# Antibody variants against a Stentor UBC domain

The target is a UBC core domain-containing protein from Stentor coeruleus, possibly just one domain of the full protein.

Target sequence: MRSRACRRLEKELVQIKRDHSSFEVIPSEDEELKWRVIFSAPEDCIYTGEKYALNFTFDDTYPVESPEVVFVGKPPVHEHVYSNGFICLSSLHSGWRPSFTVASTVLSIISMLASAKNKKKPKDDKEVVRTTKGQRSKDQSWEFHDETC

The binder is an antibody Fv, starting from: VH: DVQLQESGPSLVKPSQTLSLTCSVTGDPRLVKELSWIRKFPGNRLEYMGYVNPINIKYYNPSLKSRISITRDTSKNQYYLDLNSVTTEDTATYYCANKHFNYWGQGTLVTVSA VL: DIVLTQSPATLSVTPGNSVSLSCRASQSIDLGLHWYQQKSHESPRLLIKAADILNSGIPSRFSGSGSGTDFTLSINSVETEDFGMYFCQQRYGSVLTFGGGTKLEIK

In silico complex, binder last:
Amino acid sequence: MRSRACRRLEKELVQIKRDHSSFEVIPSEDEELKWRVIFSAPEDCIYTGEKYALNFTFDDTYPVESPEVVFVGKPPVHEHVYSNGFICLSSLHSGWRPSFTVASTVLSIISMLASAKNKKKPKDDKEVVRTTKGQRSKDQSWEFHDETC
Amino acid sequence: DVQLQESGPSLVKPSQTLSLTCSVTGDPRLVKELSWIRKFPGNRLEYMGYVNPINIKYYNPSLKSRISITRDTSKNQYYLDLNSVTTEDTATYYCANKHFNYWGQGTLVTVSA
Amino acid sequence: DIVLTQSPATLSVTPGNSVSLSCRASQSIDLGLHWYQQKSHESPRLLIKAADILNSGIPSRFSGSGSGTDFTLSINSVETEDFGMYFCQQRYGSVLTFGGGTKLEIK
Repeated sequence: MRSRACRRLEKELVQIKRDHSSFEVIPSEDEELKWRVIFSAPEDCIYTGEKYALNFTFDDTYPVESPEVVFVGKPPVHEHVYSNGFICLSSLHSGWRPSFTVASTVLSIISMLASAKNKKKPKDDKEVVRTTKGQRSKDQSWEFHDETC
Repeated sequence: DVQLQESGPSLVKPSQTLSLTCSVTGDPRLVKELSWIRKFPGNRLEYMGYVNPINIKYYNPSLKSRISITRDTSKNQYYLDLNSVTTEDTATYYCANKHFNYWGQGTLVTVSA
Repeated sequence: DIVLTQSPATLSVTPGNSVSLSCRASQSIDLGLHWYQQKSHESPRLLIKAADILNSGIPSRFSGSGSGTDFTLSINSVETEDFGMYFCQQRYGSVLTFGGGTKLEIK
């Protein structure tokens, strides 16, 4: 609660509830610095009517370093989203800036989904999922609601 | 807990390719991306690049034409190839995880005729 | 590339006294500076994350401060195991660089 990351996330939660009431943010009860964010697909896109869940994992250097962000449950079928939930988006990696927020990250993902014209997996999906199997399984086992996915 | 260990030749001739292996034992989830760093004589450290779980790679621009970082997760191994080496590539080479809280012990590679 | 300049190059201290090590960045890196210790024949050891966050398992006599371009590592009451090299490193973007190091030695 006293860390810089915790104080920043407390402020962000207030701002999301005020400015992005359509996002459902579920902080973990048992693990500090983990959030579940549930959002609806944007209107007028090939995903309209669908809901998605993201797991955000922060460390105590947040927002200096990016959060880890993965889809949980059933991820969207998208050319930048692997079937294990991993997301190929530069703002989550080399393009991260400390001024970015959970809200801006969710909006970037929404924008990515809104621009898709076809439901296609990445060409290397099977290879990446196979080679990352051990690294992903623990991140997906933590959740309040992931058992429905 | 995870342990990282570098292995490879200690002597490489100029113009050859330096090839190193980083072996991972323990919990592989603690290696979220694998970085290579080298320390020159005189204590100068240089970040070389990384590879992450979805095969995204970053190379230091100063090395970009010569460097390749790859992995084999079935063996829990990561590889560094540095082409066309010169004596200026003599250094101790380290692998480290994303947060740099786990490092290998380092391996000295000397480039000499 | 962001250049990190550490000063002094060498700092001699009697155990029990306190010291401060400086790292200056060539441009603002906000809080994106990290501190490492490296003793002879050992791998670097992460001390301080993101300017002022003490890494797990590091003694509380170590602390960090600063933001923007000027950063300080402080060691309160230096102990004999603290002698060695200290490096700063920036993680502001994808291009990571290290400072030239400060050698902490017994006076």

The site is mostly loops, including stretches around Asp60, Phe86 and Gln135, with helices contributing Arg4, Val128 and their like. Binder residues carry H: for the heavy chain or L: for the light, and target residues have no prefix. Numbering runs sequentially along each chain, not by an antibody convention.

All structures and binding effects here are a model's predictions, plausible perhaps, but never measured. Each variant is compared with the parent, the best design up to that point.

## Variant 1

Q: What follows from mutating L:Ile53 to Glu in CDR-L2?

A: Predicted affinity falls, and the starting design remains the parent. The isoleucine rests against Asp60 and Thr61, whereas the variant cannot be placed reliably. Glutamate probably sacrifices that nonpolar contact while bringing a negative charge close to Asp60.

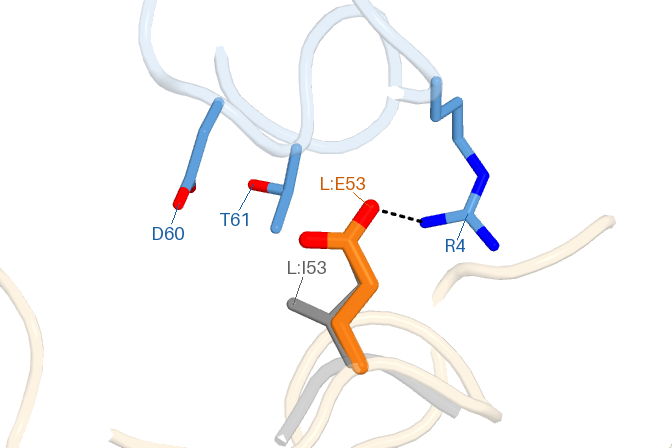
L:Ile53 to Glu near Arg4, Asp60 and Thr61, with the old side chain gray, the new one orange and target residues blue. Only one of the repeated predictions is pictured each time, with dashes for its possible hydrogen bonds; only those that persist from model to model count as bonds in the text.

## Variant 2

Q: How do two CDR-H2 mutations, H:Pro53 to His and H:Ile56 to Gly, fare together?

A: Computed binding goes up, and this variant becomes the parent. The proline only grazes Val128 and Thr132, while the larger histidine settles against Thr132. H:Ile56 skims Cys88 and His93, so little contact is lost when glycine leaves them. The binder also shifts on the target. Better filling at H:53 or a freer loop could explain the gain, but neither mutation is tested alone.

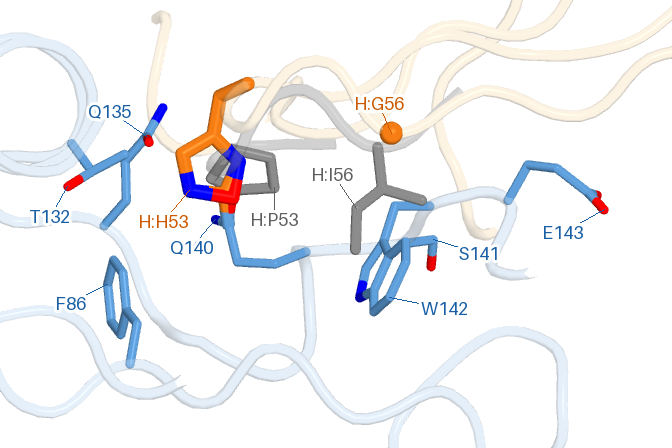
H:Pro53 to His and H:Ile56 to Gly, with target residues including Phe86, Thr132 and Gln135.

## Variant 3

Q: What does H:Arg29 to Ile do in CDR-H1?

A: The mutation is predicted to be beneficial and is carried forward. In the parent, arginine lies against Gly134 without forming a salt bridge. Isoleucine instead contacts Gln135, with a backbone hydrogen bond as well. The pose adjusts, and H:Asn55 gains a hydrogen bond to Asp124. A compact, branched side chain seems to seat this loop better than a long, charged one.

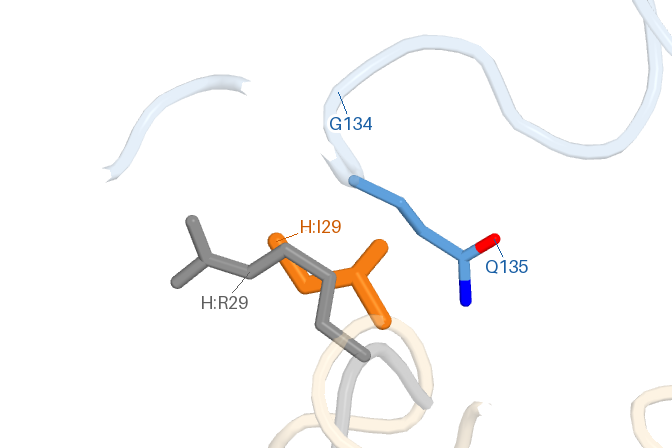
H:Arg29 to Ile beside Gly134 and Gln135.

## Variant 4

Q: In CDR-L3, what is the effect of L:Tyr92 to Trp?

A: Computed binding goes down, so tyrosine stays. Both rings lean on Pro98, but only the tyrosine version has a backbone hydrogen bond to Arg97. The bulkier indole may nudge the loop out of reach of that bond.

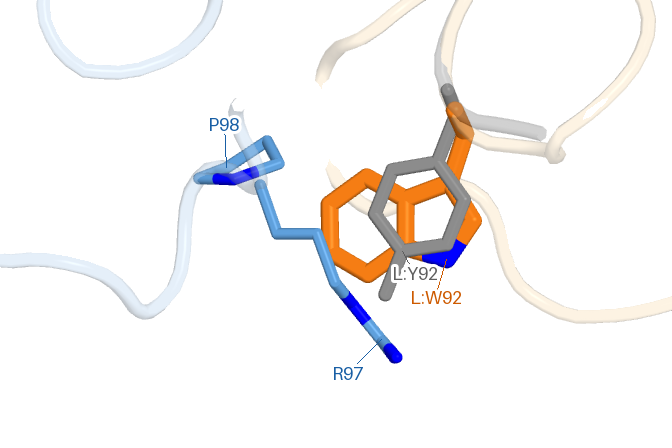
L:Tyr92 to Trp beside Arg97 and Pro98.

## Variant 5

Q: What happens when H:Asn55 to Gly in CDR-H2 accompanies L:Leu31 to Tyr in CDR-L1?

A: The variant is less likely to bind, by the model, and is dropped. Glycine cannot make the asparagine's hydrogen bond to Asp124, while tyrosine touches Arg4 as leucine does. The binder moves, losing the H:His53 contact with Phe86 and the backbone hydrogen bonds from H:Ile29 to Gln135 and H:Ile54 to Tyr82. These losses suggest a loosened heavy chain, though either mutation could be responsible.

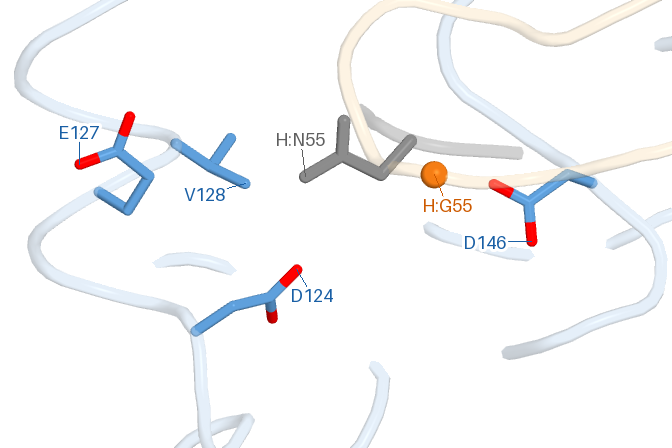
H:Asn55 to Gly with Asp124, Glu127, Val128 and Asp146.

## Variant 6

Q: How does the model respond to L:Arg91 to Asn in CDR-L3?

A: Predicted affinity falls sharply, and the parent stands. Arginine forms a salt bridge with Glu65, and with asparagine no dependable binding arrangement emerges. The replacement is shorter and uncharged, which suggests that this ion pair anchors the light chain.

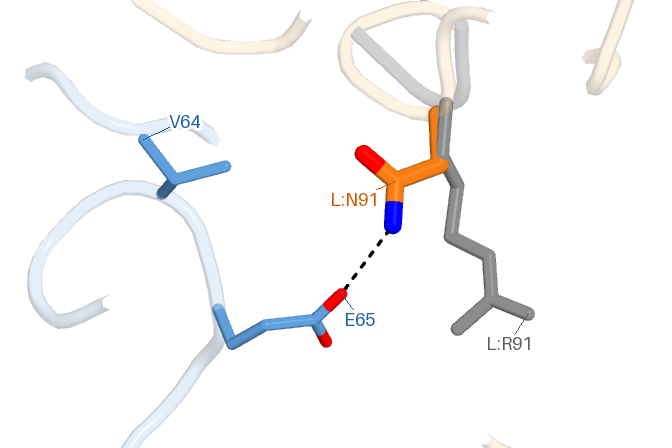
L:Arg91 to Asn near Val64 and Glu65.

## Variant 7

Q: What comes of pairing H:Ile54 to Met in CDR-H2 with L:Gly32 to Tyr in CDR-L1?

A: The pair is predicted to be strongly deleterious and is discarded. H:Ile54 nestles among Tyr82, Phe86, Cys88 and Val128, with a backbone hydrogen bond to Tyr82, while L:Gly32 just brushes Val64. The variant's position on the target is uncertain. Flexible methionine may fit the hydrophobic patch poorly, or tyrosine may crowd Val64; this result cannot separate the two.

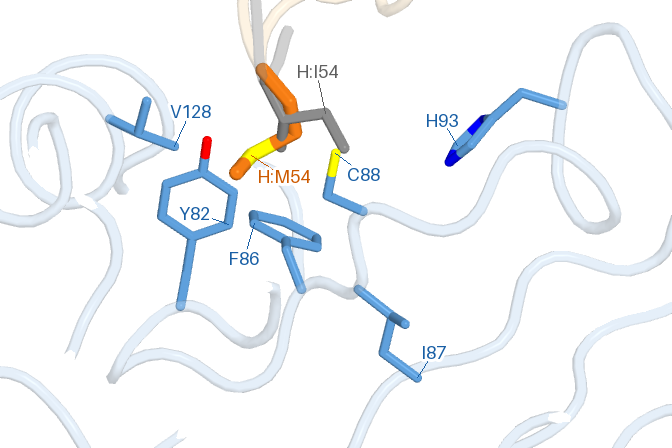
H:Ile54 to Met, laid onto the parent's pose, among target residues including Tyr82, Phe86, Cys88 and Val128.

## Variant 8

Q: What does L:Ile53 to Pro do in CDR-L2?

A: Computed binding goes down steeply, and isoleucine is retained. Its contacts with Asp60 and Thr61 give way to a complex the model cannot settle on. Proline adds no charge, so repulsion cannot be the only way to upset this position. Like glutamate, it probably fails to reproduce the isoleucine's fit, and it may also distort the backbone.

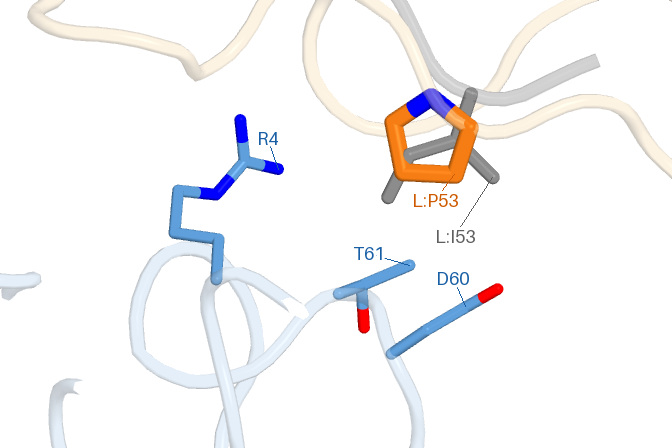
L:Ile53 to Pro near Arg4, Asp60 and Thr61.

## Variant 9

Q: How do L:Ile53 to Ser in CDR-L2 and L:Arg91 to Lys in CDR-L3 perform together?

A: By the model, this variant is far less likely to bind, so neither mutation is kept. No trustworthy pose replaces the parent's contacts with Asp60, Thr61 and Glu65. Serine offers little nonpolar surface, and lysine keeps the charge but lacks arginine's reach and forked hydrogen-bonding group. With both changed at once, lysine's own effect remains unknown.

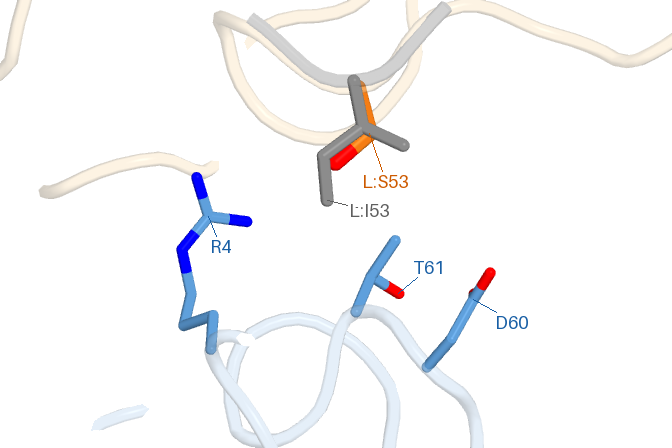
L:Ile53 to Ser near Arg4, Asp60 and Thr61.

## Variant 10

Q: What results from H:His99 to Gly in CDR-H3 plus L:Leu31 to Asp in CDR-L1?

A: The combination is predicted to be harmful, leaving the parent in place. Aspartate turns the leucine's contact with Arg4 into a salt bridge, glycine gives up a faint touch on Asp59, and L:Ile53 slips off Asp60. The new ion pair may not repay the cost of shedding water, or glycine may loosen CDR-H3. An added salt bridge does not guarantee a predicted gain.

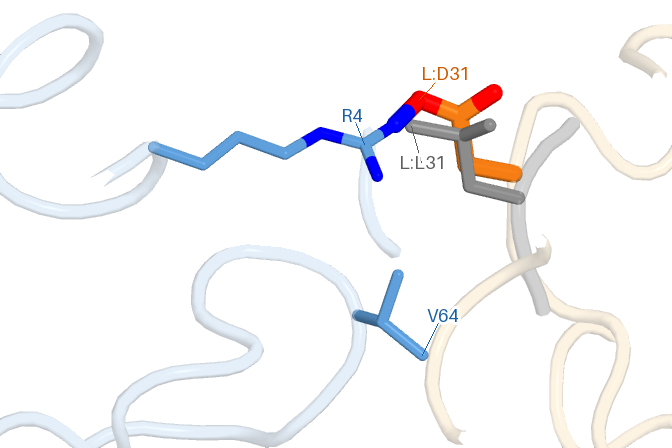
L:Leu31 to Asp near Arg4 and Val64.

## Variant 11

Q: Back in CDR-H1, what follows from H:Ile29 to Ser?

A: Predicted affinity falls, and H:Ile29 stays. Serine keeps no consistent hold on the target, losing both the close contact and the backbone hydrogen bond with Gln135. Since serine has the same backbone atoms, the isoleucine side chain probably positions them. This agrees with the preference for isoleucine over arginine here.

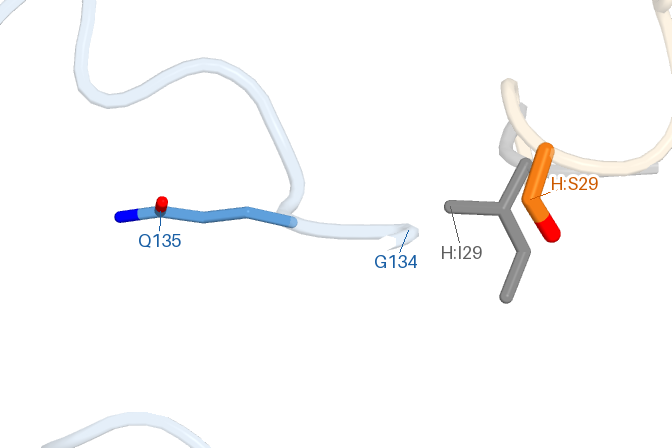
H:Ile29 to Ser beside Gly134 and Gln135.

## Variant 12

Q: What is the effect of the framework mutation L:Lys49 to Arg?

A: It is predicted to be neutral, and the parent keeps its lysine. Either residue forms a salt bridge with Asp60 and lies against Thr61, so a long, positive side chain appears sufficient. L:Ile53 loses its Asp60 contact here too, which makes that loss a weak explanation for variant 10.

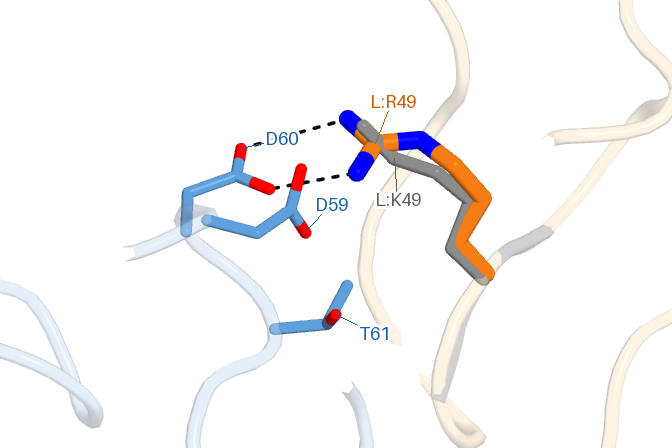
L:Lys49 to Arg beside Asp59, Asp60 and Thr61.

## Variant 13

Q: What happens with H:Val31 to Ile in CDR-H1 and L:Asp52 to Ser in CDR-L2?

A: Predicted affinity rises, making this the new parent. H:31 keeps its backbone hydrogen bond to Gln135, while L:52 trades a salt bridge with Arg4 for a glancing contact. The contacts do not explain the gain, and neither mutation can take sole credit. The Arg4 salt bridge does appear dispensable in this setting.

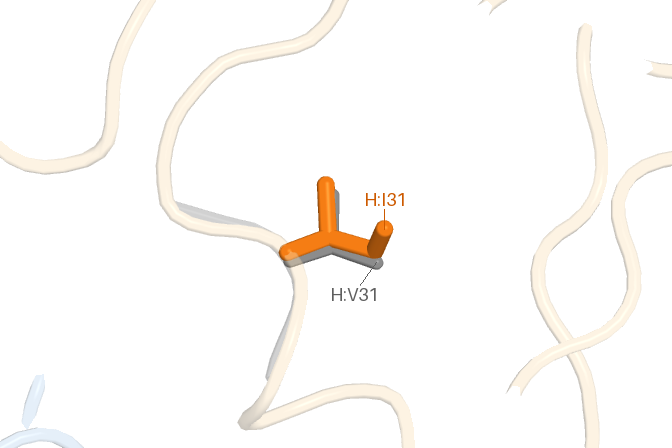
H:Val31 to Ile, with no target residue close enough to be drawn.

## Variant 14

Q: How do L:Ala50 to Tyr in CDR-L2 and L:Tyr92 to Pro in CDR-L3 fare?

A: Computed binding drops a long way, and the parent is unchanged. L:Ala50 tucks against Thr61 and Val64 with a backbone hydrogen bond to Arg4, and L:Tyr92 rests on Pro98. The model finds no convincing placement for the variant. Tyrosine may be too large for the alanine's space, proline may reshape CDR-L3, or both.

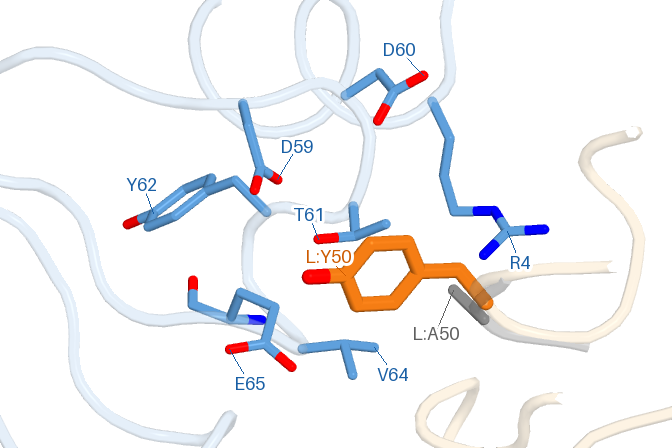
L:Ala50 to Tyr, laid onto the parent's pose, near target residues including Arg4, Thr61 and Val64.

## The resulting design

Variant 13 is the best overall, carrying H:Arg29 to Ile, H:Val31 to Ile, H:Pro53 to His, H:Ile56 to Gly and L:Asp52 to Ser. It is predicted to bind far better than the start, with moderate confidence in the modelled interface.

Final sequence: VH: DVQLQESGPSLVKPSQTLSLTCSVTGDPILIKELSWIRKFPGNRLEYMGYVNHINGKYYNPSLKSRISITRDTSKNQYYLDLNSVTTEDTATYYCANKHFNYWGQGTLVTVSA VL: DIVLTQSPATLSVTPGNSVSLSCRASQSIDLGLHWYQQKSHESPRLLIKAASILNSGIPSRFSGSGSGTDFTLSINSVETEDFGMYFCQQRYGSVLTFGGGTKLEIK

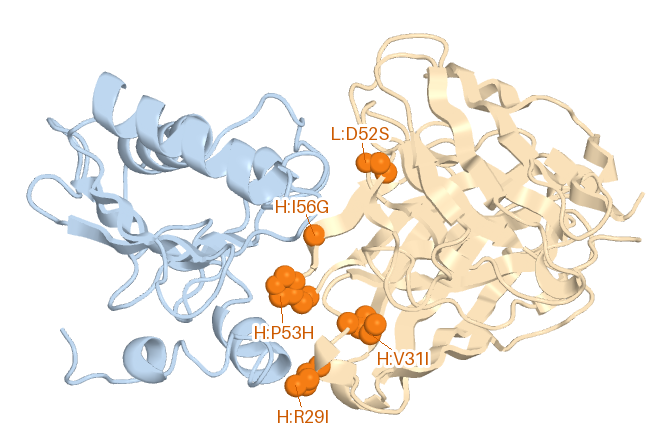
The final complex, with the target pale blue, the binder pale orange and side chains that differ from the start as orange spheres.

## What this target wants

On the light chain, the predictions favor positive side chains facing the acidic loop: arginine at L:91 for Glu65, and lysine or arginine at L:49 for Asp60. They also favor isoleucine at L:53 against Asp60 and Thr61, and tyrosine at L:92 against Pro98.

On the heavy chain, the clearest preference is isoleucine at H:29, beside Gln135. The best model also has H:Ile54 in the hydrophobic patch around Phe86, H:His53 against Phe86 and Thr132, and H:Asn55 bonded to Asp124, although these positions change only in paired mutations. H:Lys32 pairs with Glu68, and H:Tyr50 and H:Tyr58 meet Ser94, but none of these is varied.

The predictions argue against glutamate or proline at L:53, asparagine at L:91, tryptophan at L:92, and serine or arginine at H:29. More tentatively, they discourage large rings at the small residues L:Gly32 and L:Ala50, and they give no sign that a salt bridge to Arg4 is worth pursuing.